Designing a minibinder against a ParB/Sulfiredoxin domain protein

A tryptophan projects from a helix of the target, a ParB/Sulfiredoxin domain-containing protein from Roseobacteraceae, beside a stretch of hydrophobic and basic side chains. All structures and binding effects described here are inferred by computation, and none is observed experimentally.

Target sequence: MAVTGLPAFQPHVLYVDPHKIVQHTLEPHLSWVVWSALNLPRIVHQGFVLRLKYLLGRKGVFGGRWDLNSKPFTEREEYALIEDLNQSLPQYQNSIWYQQGEKAVSSKGVFAHKTETAHSTKELDAVFSDYLVPLLTSMKQEGYQQRPGADLPEGMIGRDGALIKTAHGTHRLAAAKVTGASGVFPIKVIGVHRLWLARILERQDGAAPAVIEQALQSIQERYQ

Starting binder, 85 residues: MTEKEFFDKLDKFNVDYSDWEKEFKEYFSLLEKFKKTGKLNFKEAADFLALFFVIVQLLEDLPEFEDVLKEIQKDIDDFLKKLLS

This is the structural model for those sequences.
Amino acid sequence: MAVTGLPAFQPHVLYVDPHKIVQHTLEPHLSWVVWSALNLPRIVHQGFVLRLKYLLGRKGVFGGRWDLNSKPFTEREEYALIEDLNQSLPQYQNSIWYQQGEKAVSSKGVFAHKTETAHSTKELDAVFSDYLVPLLTSMKQEGYQQRPGADLPEGMIGRDGALIKTAHGTHRLAAAKVTGASGVFPIKVIGVHRLWLARILERQDGAAPAVIEQALQSIQERYQ
Amino acid sequence: MTEKEFFDKLDKFNVDYSDWEKEFKEYFSLLEKFKKTGKLNFKEAADFLALFFVIVQLLEDLPEFEDVLKEIQKDIDDFLKKLLS
């Protein structure tokens, strides 16, 4: 079985029970992107990210040990912050996360979390009242609802076929878990471990796209 | 580590690197330039580090290549010391 030479993997959306997604890790390249942002001259960092996107866009298939170091999703700091926020509702201002945001705004002039920034208490209140609180209340009442224009939560397939949550869509998965949401959760599989891909193609007859589709449907069933 | 040593070991252990052969040759070309001149421009530095990522991705779950990765990491550490000085 070749270590490389496998077909490219095209992203695929699965519909699963959010309560069965238990493992979390960072994408193989994301820790390197974060490291480069913190440690390299900006121009080098920017070029590194562009080159990585080019190289990775060729395959969607990842080797290495990224899947062996997965951790329980509920051990993430973001999970604890979402859990505390949910318990503080309707008074989100009493949550640890809001209080951290207040301290960041007053001491550093900015609160930043992923794509959300706030430079004042007014903007901080908007992050909570327009995004985080509605996320929780909608998830509790209606289950997962895809917001117009929003991307999907993302995951990857580990060497043993485990569906592992990656960085994007963490708040939505945390909200589903803490509210006890029922119904399906969409997760976009953005990449797979090369050992998993090699194994399924070795074991089954048929064209690679059809074999991969059937293997992903089997994973979806396992997570429903 | 030399380009010849690197590819000889890949061949010895039957690692299929055909998807990445051009990229690995580019990595060693940049490494040689750095060793000869002491510097890479910003584009070359970015490419060099991205190509290092590809090597790690190919080899890090292959126990027989642990020493190769340690040698490559040493070359990268030397480069980063120069880049960041």

Each candidate is made from the incumbent, the best design so far, and compared with it. Substitutions are always in the binder.

1. What does Q57N do in helix 3? Result: predicted binding is about the same, so the starting design stays. Q57 uses its backbone to hydrogen-bond with target G64 and R194. The shorter N57 instead bonds to the backbone of target G63 and rests against target F62, apparently an even trade.

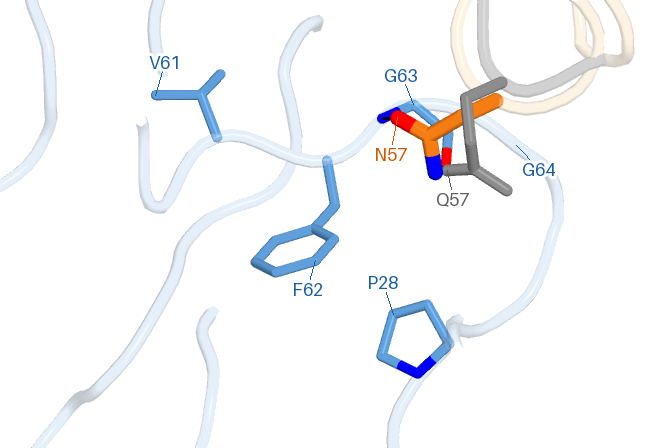
Q57N near target F62, G63 and G64, with the old side chain gray, the new one orange and target residues blue. Each close-up shows one of several predicted models, with close polar atoms joined by dashes; the description keeps to bonds found in a majority of the models.

2. How does D16H, in the loop after helix 1, fare? Result: no appreciable change is expected, and it is dropped. Both residues hold target T4 through their backbone, which may explain why the side chain matters little. Histidine also reaches target A2.

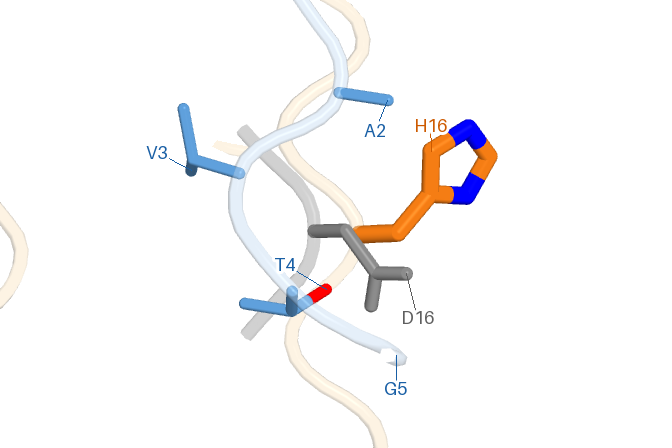
D16H beside target A2 through G5.

3. What follows from L84H, near the end of helix 4? Result: the candidate is predicted to bind about as tightly, and the incumbent stands. A hydrophobic contact with target L40 gives way to a hydrogen bond with the backbone of target N39.

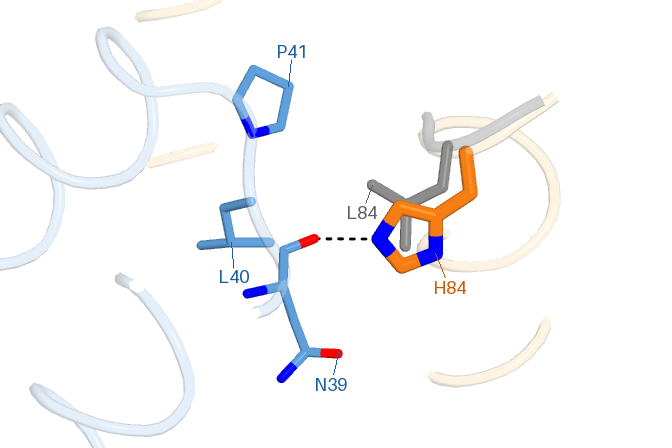
L84H with target N39, L40 and P41.

4. What is the effect of A46S in helix 3? Result: it is expected neither to help nor to hurt, and is not kept. Alanine nestles against target V44, G47 and F48. Serine is small enough to fit and hydrogen-bonds to the backbone of target V44 and F48, perhaps just repaying the cost of burying a hydroxyl.

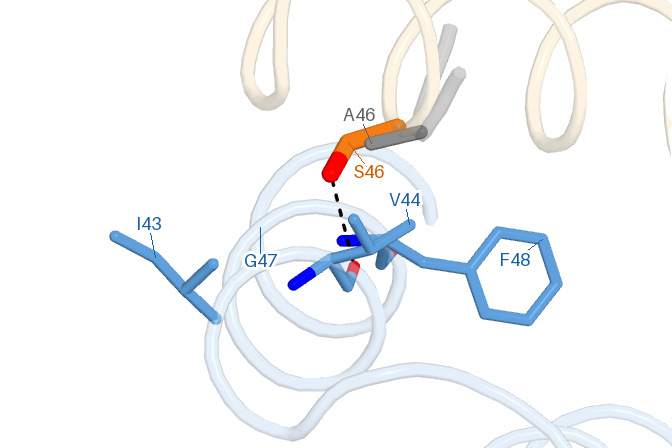
A46S against target V44, G47 and F48.

5. How does L49F/F53V/L80I/L84A, spanning helices 3 and 4, compare? Result: predicted binding is essentially unchanged, as is the incumbent. F49 adds target W35 and V44 to leucine's partners, target L40 and F48. V53 keeps target W32 and L52 and gains F48, but loses P28 and H29. I80 still meets target W35, while A84 leaves target L40. This surface seems to accept various hydrophobic combinations.

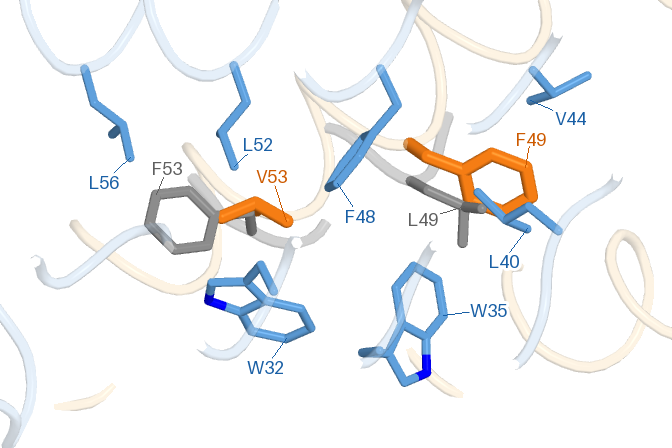
F53V and L49F among target W32, W35, L40 and F48.

6. What does L58E do at the end of helix 3? Result: the candidate is predicted to bind more tightly and becomes the incumbent. Leucine offers target R194 only a backbone hydrogen bond, whereas glutamate forms a salt bridge with it. That charge pairing probably explains the gain, even though binder E60 and D61 lose contacts nearby.

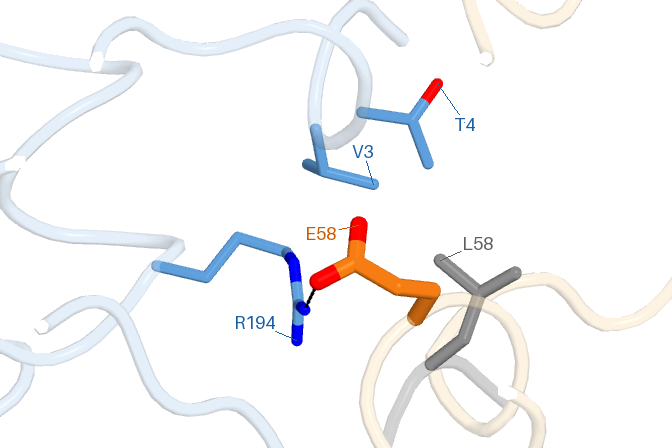
L58E with target V3, T4 and R194.

7. What does Q57N do now that its neighbor is E58? Result: predicted binding stays level, and Q57 remains. Both amides hydrogen-bond to the backbone of target G63, and both residues hold target R194 through their own backbone. Asparagine adds a bond to the backbone of target V61, without evident benefit.

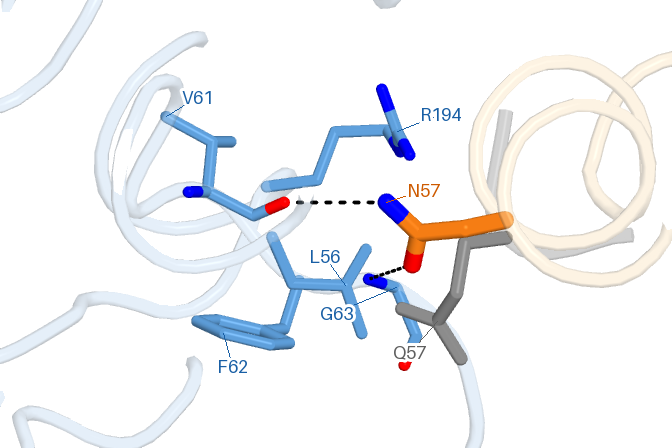
Q57N beside target V61, G63 and R194.

8. What comes of E26I/A46N/L62F, in helix 2, helix 3 and the following loop? Result: the candidate is predicted to bind far more weakly and is discarded. I26 cannot keep glutamate's salt bridge with target R51. N46 retains alanine's partners but may crowd the space over target G47. F62 keeps target V3 and exchanges T4 for R194. Any of these could contribute.

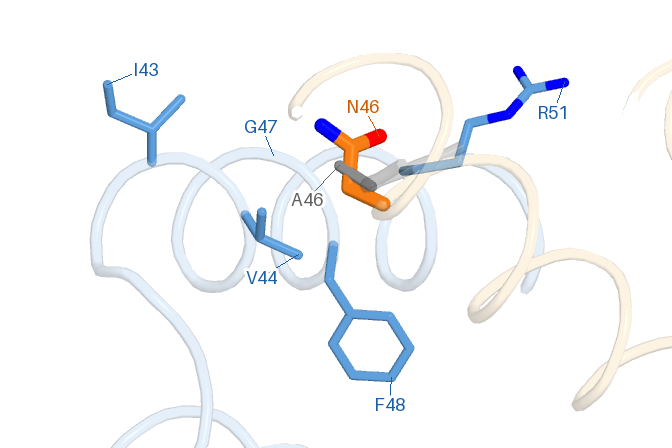
A46N against target V44, G47 and F48.

9. How does D19N/L51I/V54A/E58D, in the first loop and helix 3, fare? Result: little change is expected, so the incumbent holds. Neutral N19 loses the salt bridge with target K59, while binder E23 gains one with target R51. Position 51 still only grazes target L55, and A54 rests on it as valine does. D58 preserves the salt bridge with target R194, suggesting that either acid can serve.

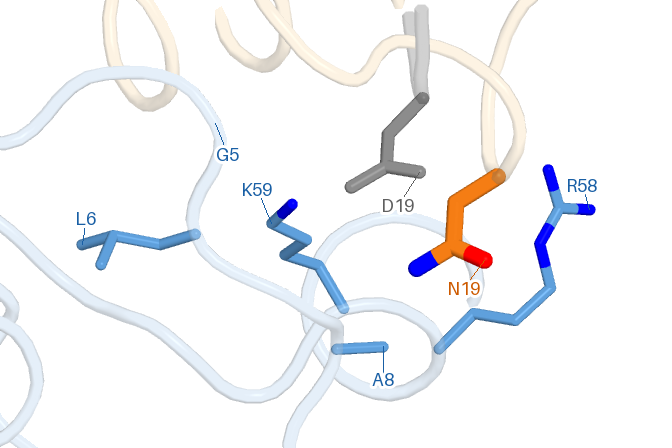
D19N near target R58 and K59.

10. What happens with F42Q/L49E/A50R/E58Q, all in helix 3? Result: the set is expected to hurt greatly and is rejected. No reliable bound arrangement emerges, so only the old contacts offer clues. Polar or charged groups replace those covering target L40, I43, V44 and F48, R50 would put a positive charge near target R51, and Q58 cannot form a salt bridge with target R194.

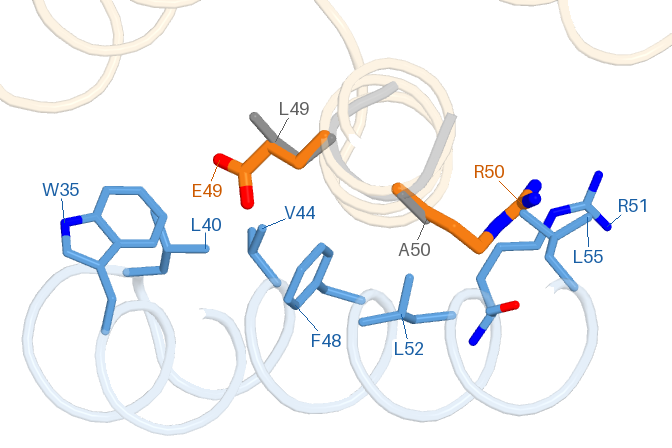
L49E and A50R laid onto the earlier design's pose, near target L40, F48 and R51.

11. What does F13Y/A46S/L80F, across helices 1, 3 and 4, do? Result: it is expected to help, and all three substitutions carry forward. Position 13 has no lasting target contact before or after. S46 again hydrogen-bonds to the backbone of target V44 and F48, and the larger F80 covers target L40 as well as W35. Since A46S alone is neutral in the earlier candidate, F80 is a plausible contributor, but its effect is not isolated.

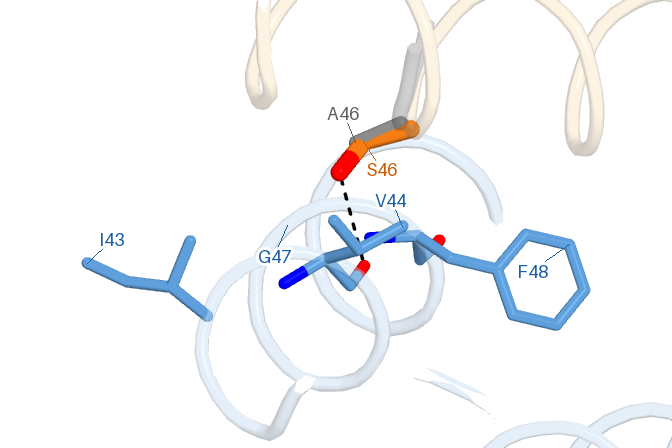
A46S with target I43, V44, G47 and F48.

12. How does K12S/V15D/Q57N/I72L, in helix 1, the first loop and helices 3 and 4, compare? Result: the candidate is predicted to bind more tightly and takes over as incumbent. V15 merely leans on target T4, whereas D15 also hydrogen-bonds to it and to the backbone of target V3, T4 and G5. A carboxylate suits such exposed backbone amides. N57 gives up its bond to target R194 but adds target H29, L56, V61 and F62. Positions 12 and 72 stay off the interface. D15 may matter most, given that Q57N alone is neutral in earlier candidates, but the credit cannot be divided.

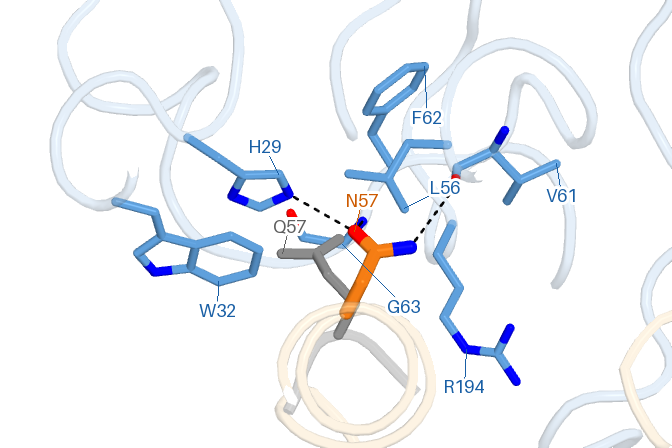
Q57N among target H29, L56, V61, F62 and G63.

13. What follows from Y13F/D47G/F53P/D61G, in helix 1, helix 3 and the next loop? Result: weaker binding is predicted, and none is kept. G47 forfeits the salt bridge with target R51, and G61 loses target G63, G64 and L195. P53 keeps target W32 and F48 but swaps W35 for L52, and proline may distort the helix. F13 only brushes target V3 and T4, while binder D15 loses its hold on T4.

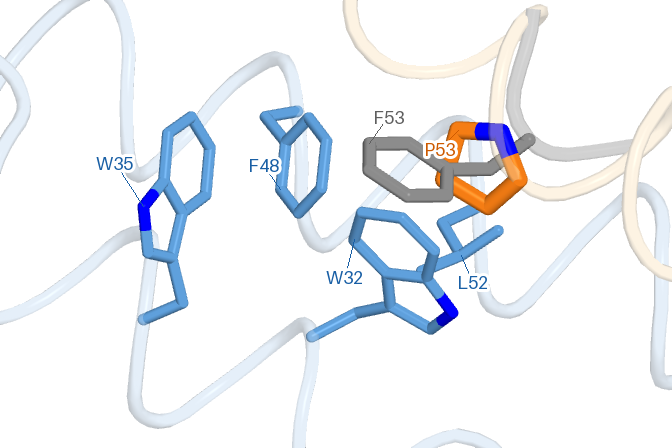
F53P with target W32, W35, F48 and L52.

14. What is the effect of E58K in helix 3? Result: the candidate is predicted to bind much more weakly, so E58 stays. Glutamate's salt bridge and backbone bond to target R194 vanish, and lysine just skims target T4. The binder shifts position, and its D15 lets go of target T4. Repulsion between lysine and arginine is the likely cause.

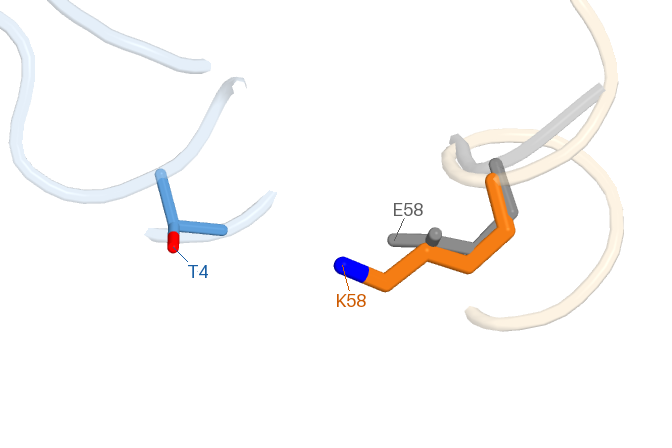
E58K near target T4, with the old binder laid onto the new pose.

15. How does F42M/L51E/F65W/L83Y, from helix 3 through helix 4, fare? Result: a large loss in binding is expected, and the incumbent remains. M42 covers target I43 and V44 as phenylalanine does, and E51 even gains a salt bridge with target R51. Position 65 has no stable target contact either way, and Y83 loses a faint touch on target L40 and P41. Binder D15 and N57 lose some contacts, but these changes do not readily explain so large a drop.

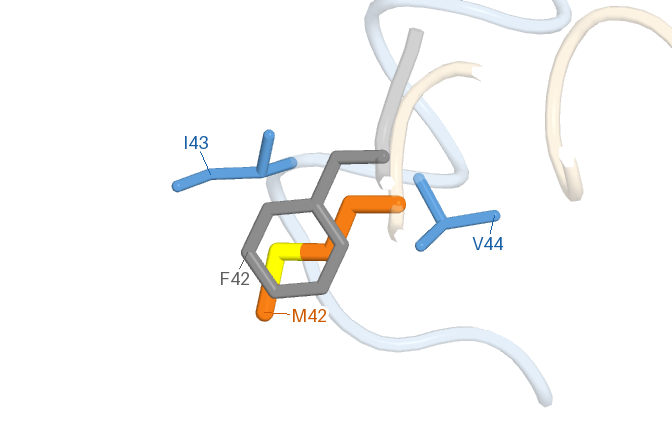
F42M against target I43 and V44.

16. What comes of D15N/D47R/L49Q/F53K, in the first loop and helix 3? Result: the candidate is predicted to bind far more weakly and is set aside. Its placement on the target is too uncertain to read. Judging from the incumbent, N15 removes the charge beside target V3 through G5, R47 would confront target R51, and Q49 and K53 would bring polar groups onto target L40, F48, W32 and W35.

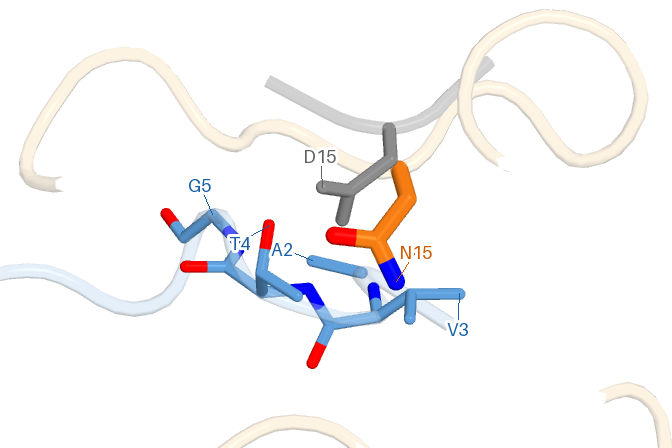
D15N laid onto the earlier design's pose, beside target V3, T4 and G5.

17. What does D15F/E58L/F80L, in the first loop and helices 3 and 4, do? Result: it is expected to hurt and is not adopted. F15 rests on target G5 but makes none of aspartate's hydrogen bonds. L58 keeps only the backbone bond to target R194, and L80 keeps target W35 but loses L40. All three losses may contribute.

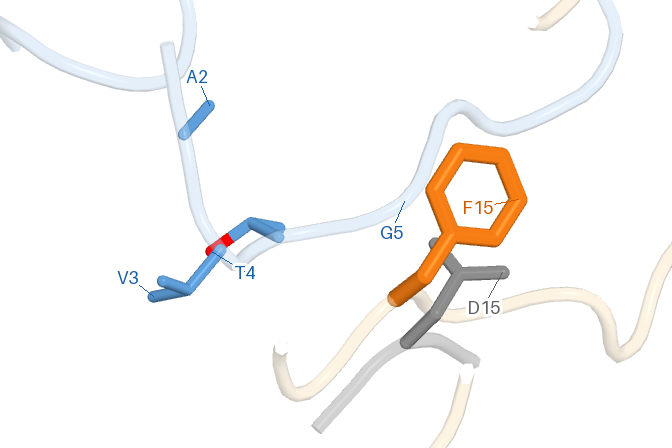
D15F beside target V3, T4 and G5.

The best design is candidate 12, which is predicted to bind far more tightly than the start and has a confidently modelled interface. It carries K12S/F13Y/V15D/A46S/Q57N/L58E/I72L/L80F.

Final binder: MTEKEFFDKLDSYNDDYSDWEKEFKEYFSLLEKFKKTGKLNFKEASDFLALFFVIVNELEDLPEFEDVLKELQKDIDDFFKKLLS

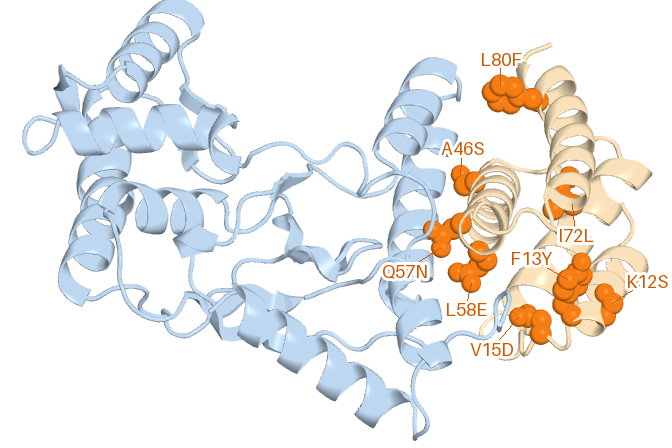
The final complex, with the target pale blue, the binder pale orange and side chains that differ from the start as orange spheres.

The predictions favor a hydrophobic binder face bordered by acids. Binder F42, L49, A50, F53, V54, V56 and F80 cover target W32, W35, L40, I43, V44, F48, L52 and L55. Some hydrophobic exchanges are tolerated here, and position 46 accepts a small alanine or serine over target G47.

The clearest preference is for an acid at binder position 58, opposite target R194. Binder E26 and D47 pair with target R51, and binder E23 and D19 with target R58 and K59, although the D19 bridge appears dispensable. With less certainty, the predictions favor binder D15 against the target's N-terminal backbone. Position 57 takes either asparagine or glutamine.

Above all, they disfavor a positive charge at binder position 58. Combined substitutions also argue against polar groups on the hydrophobic face, proline within helix 3 and removal of the acids facing target R51.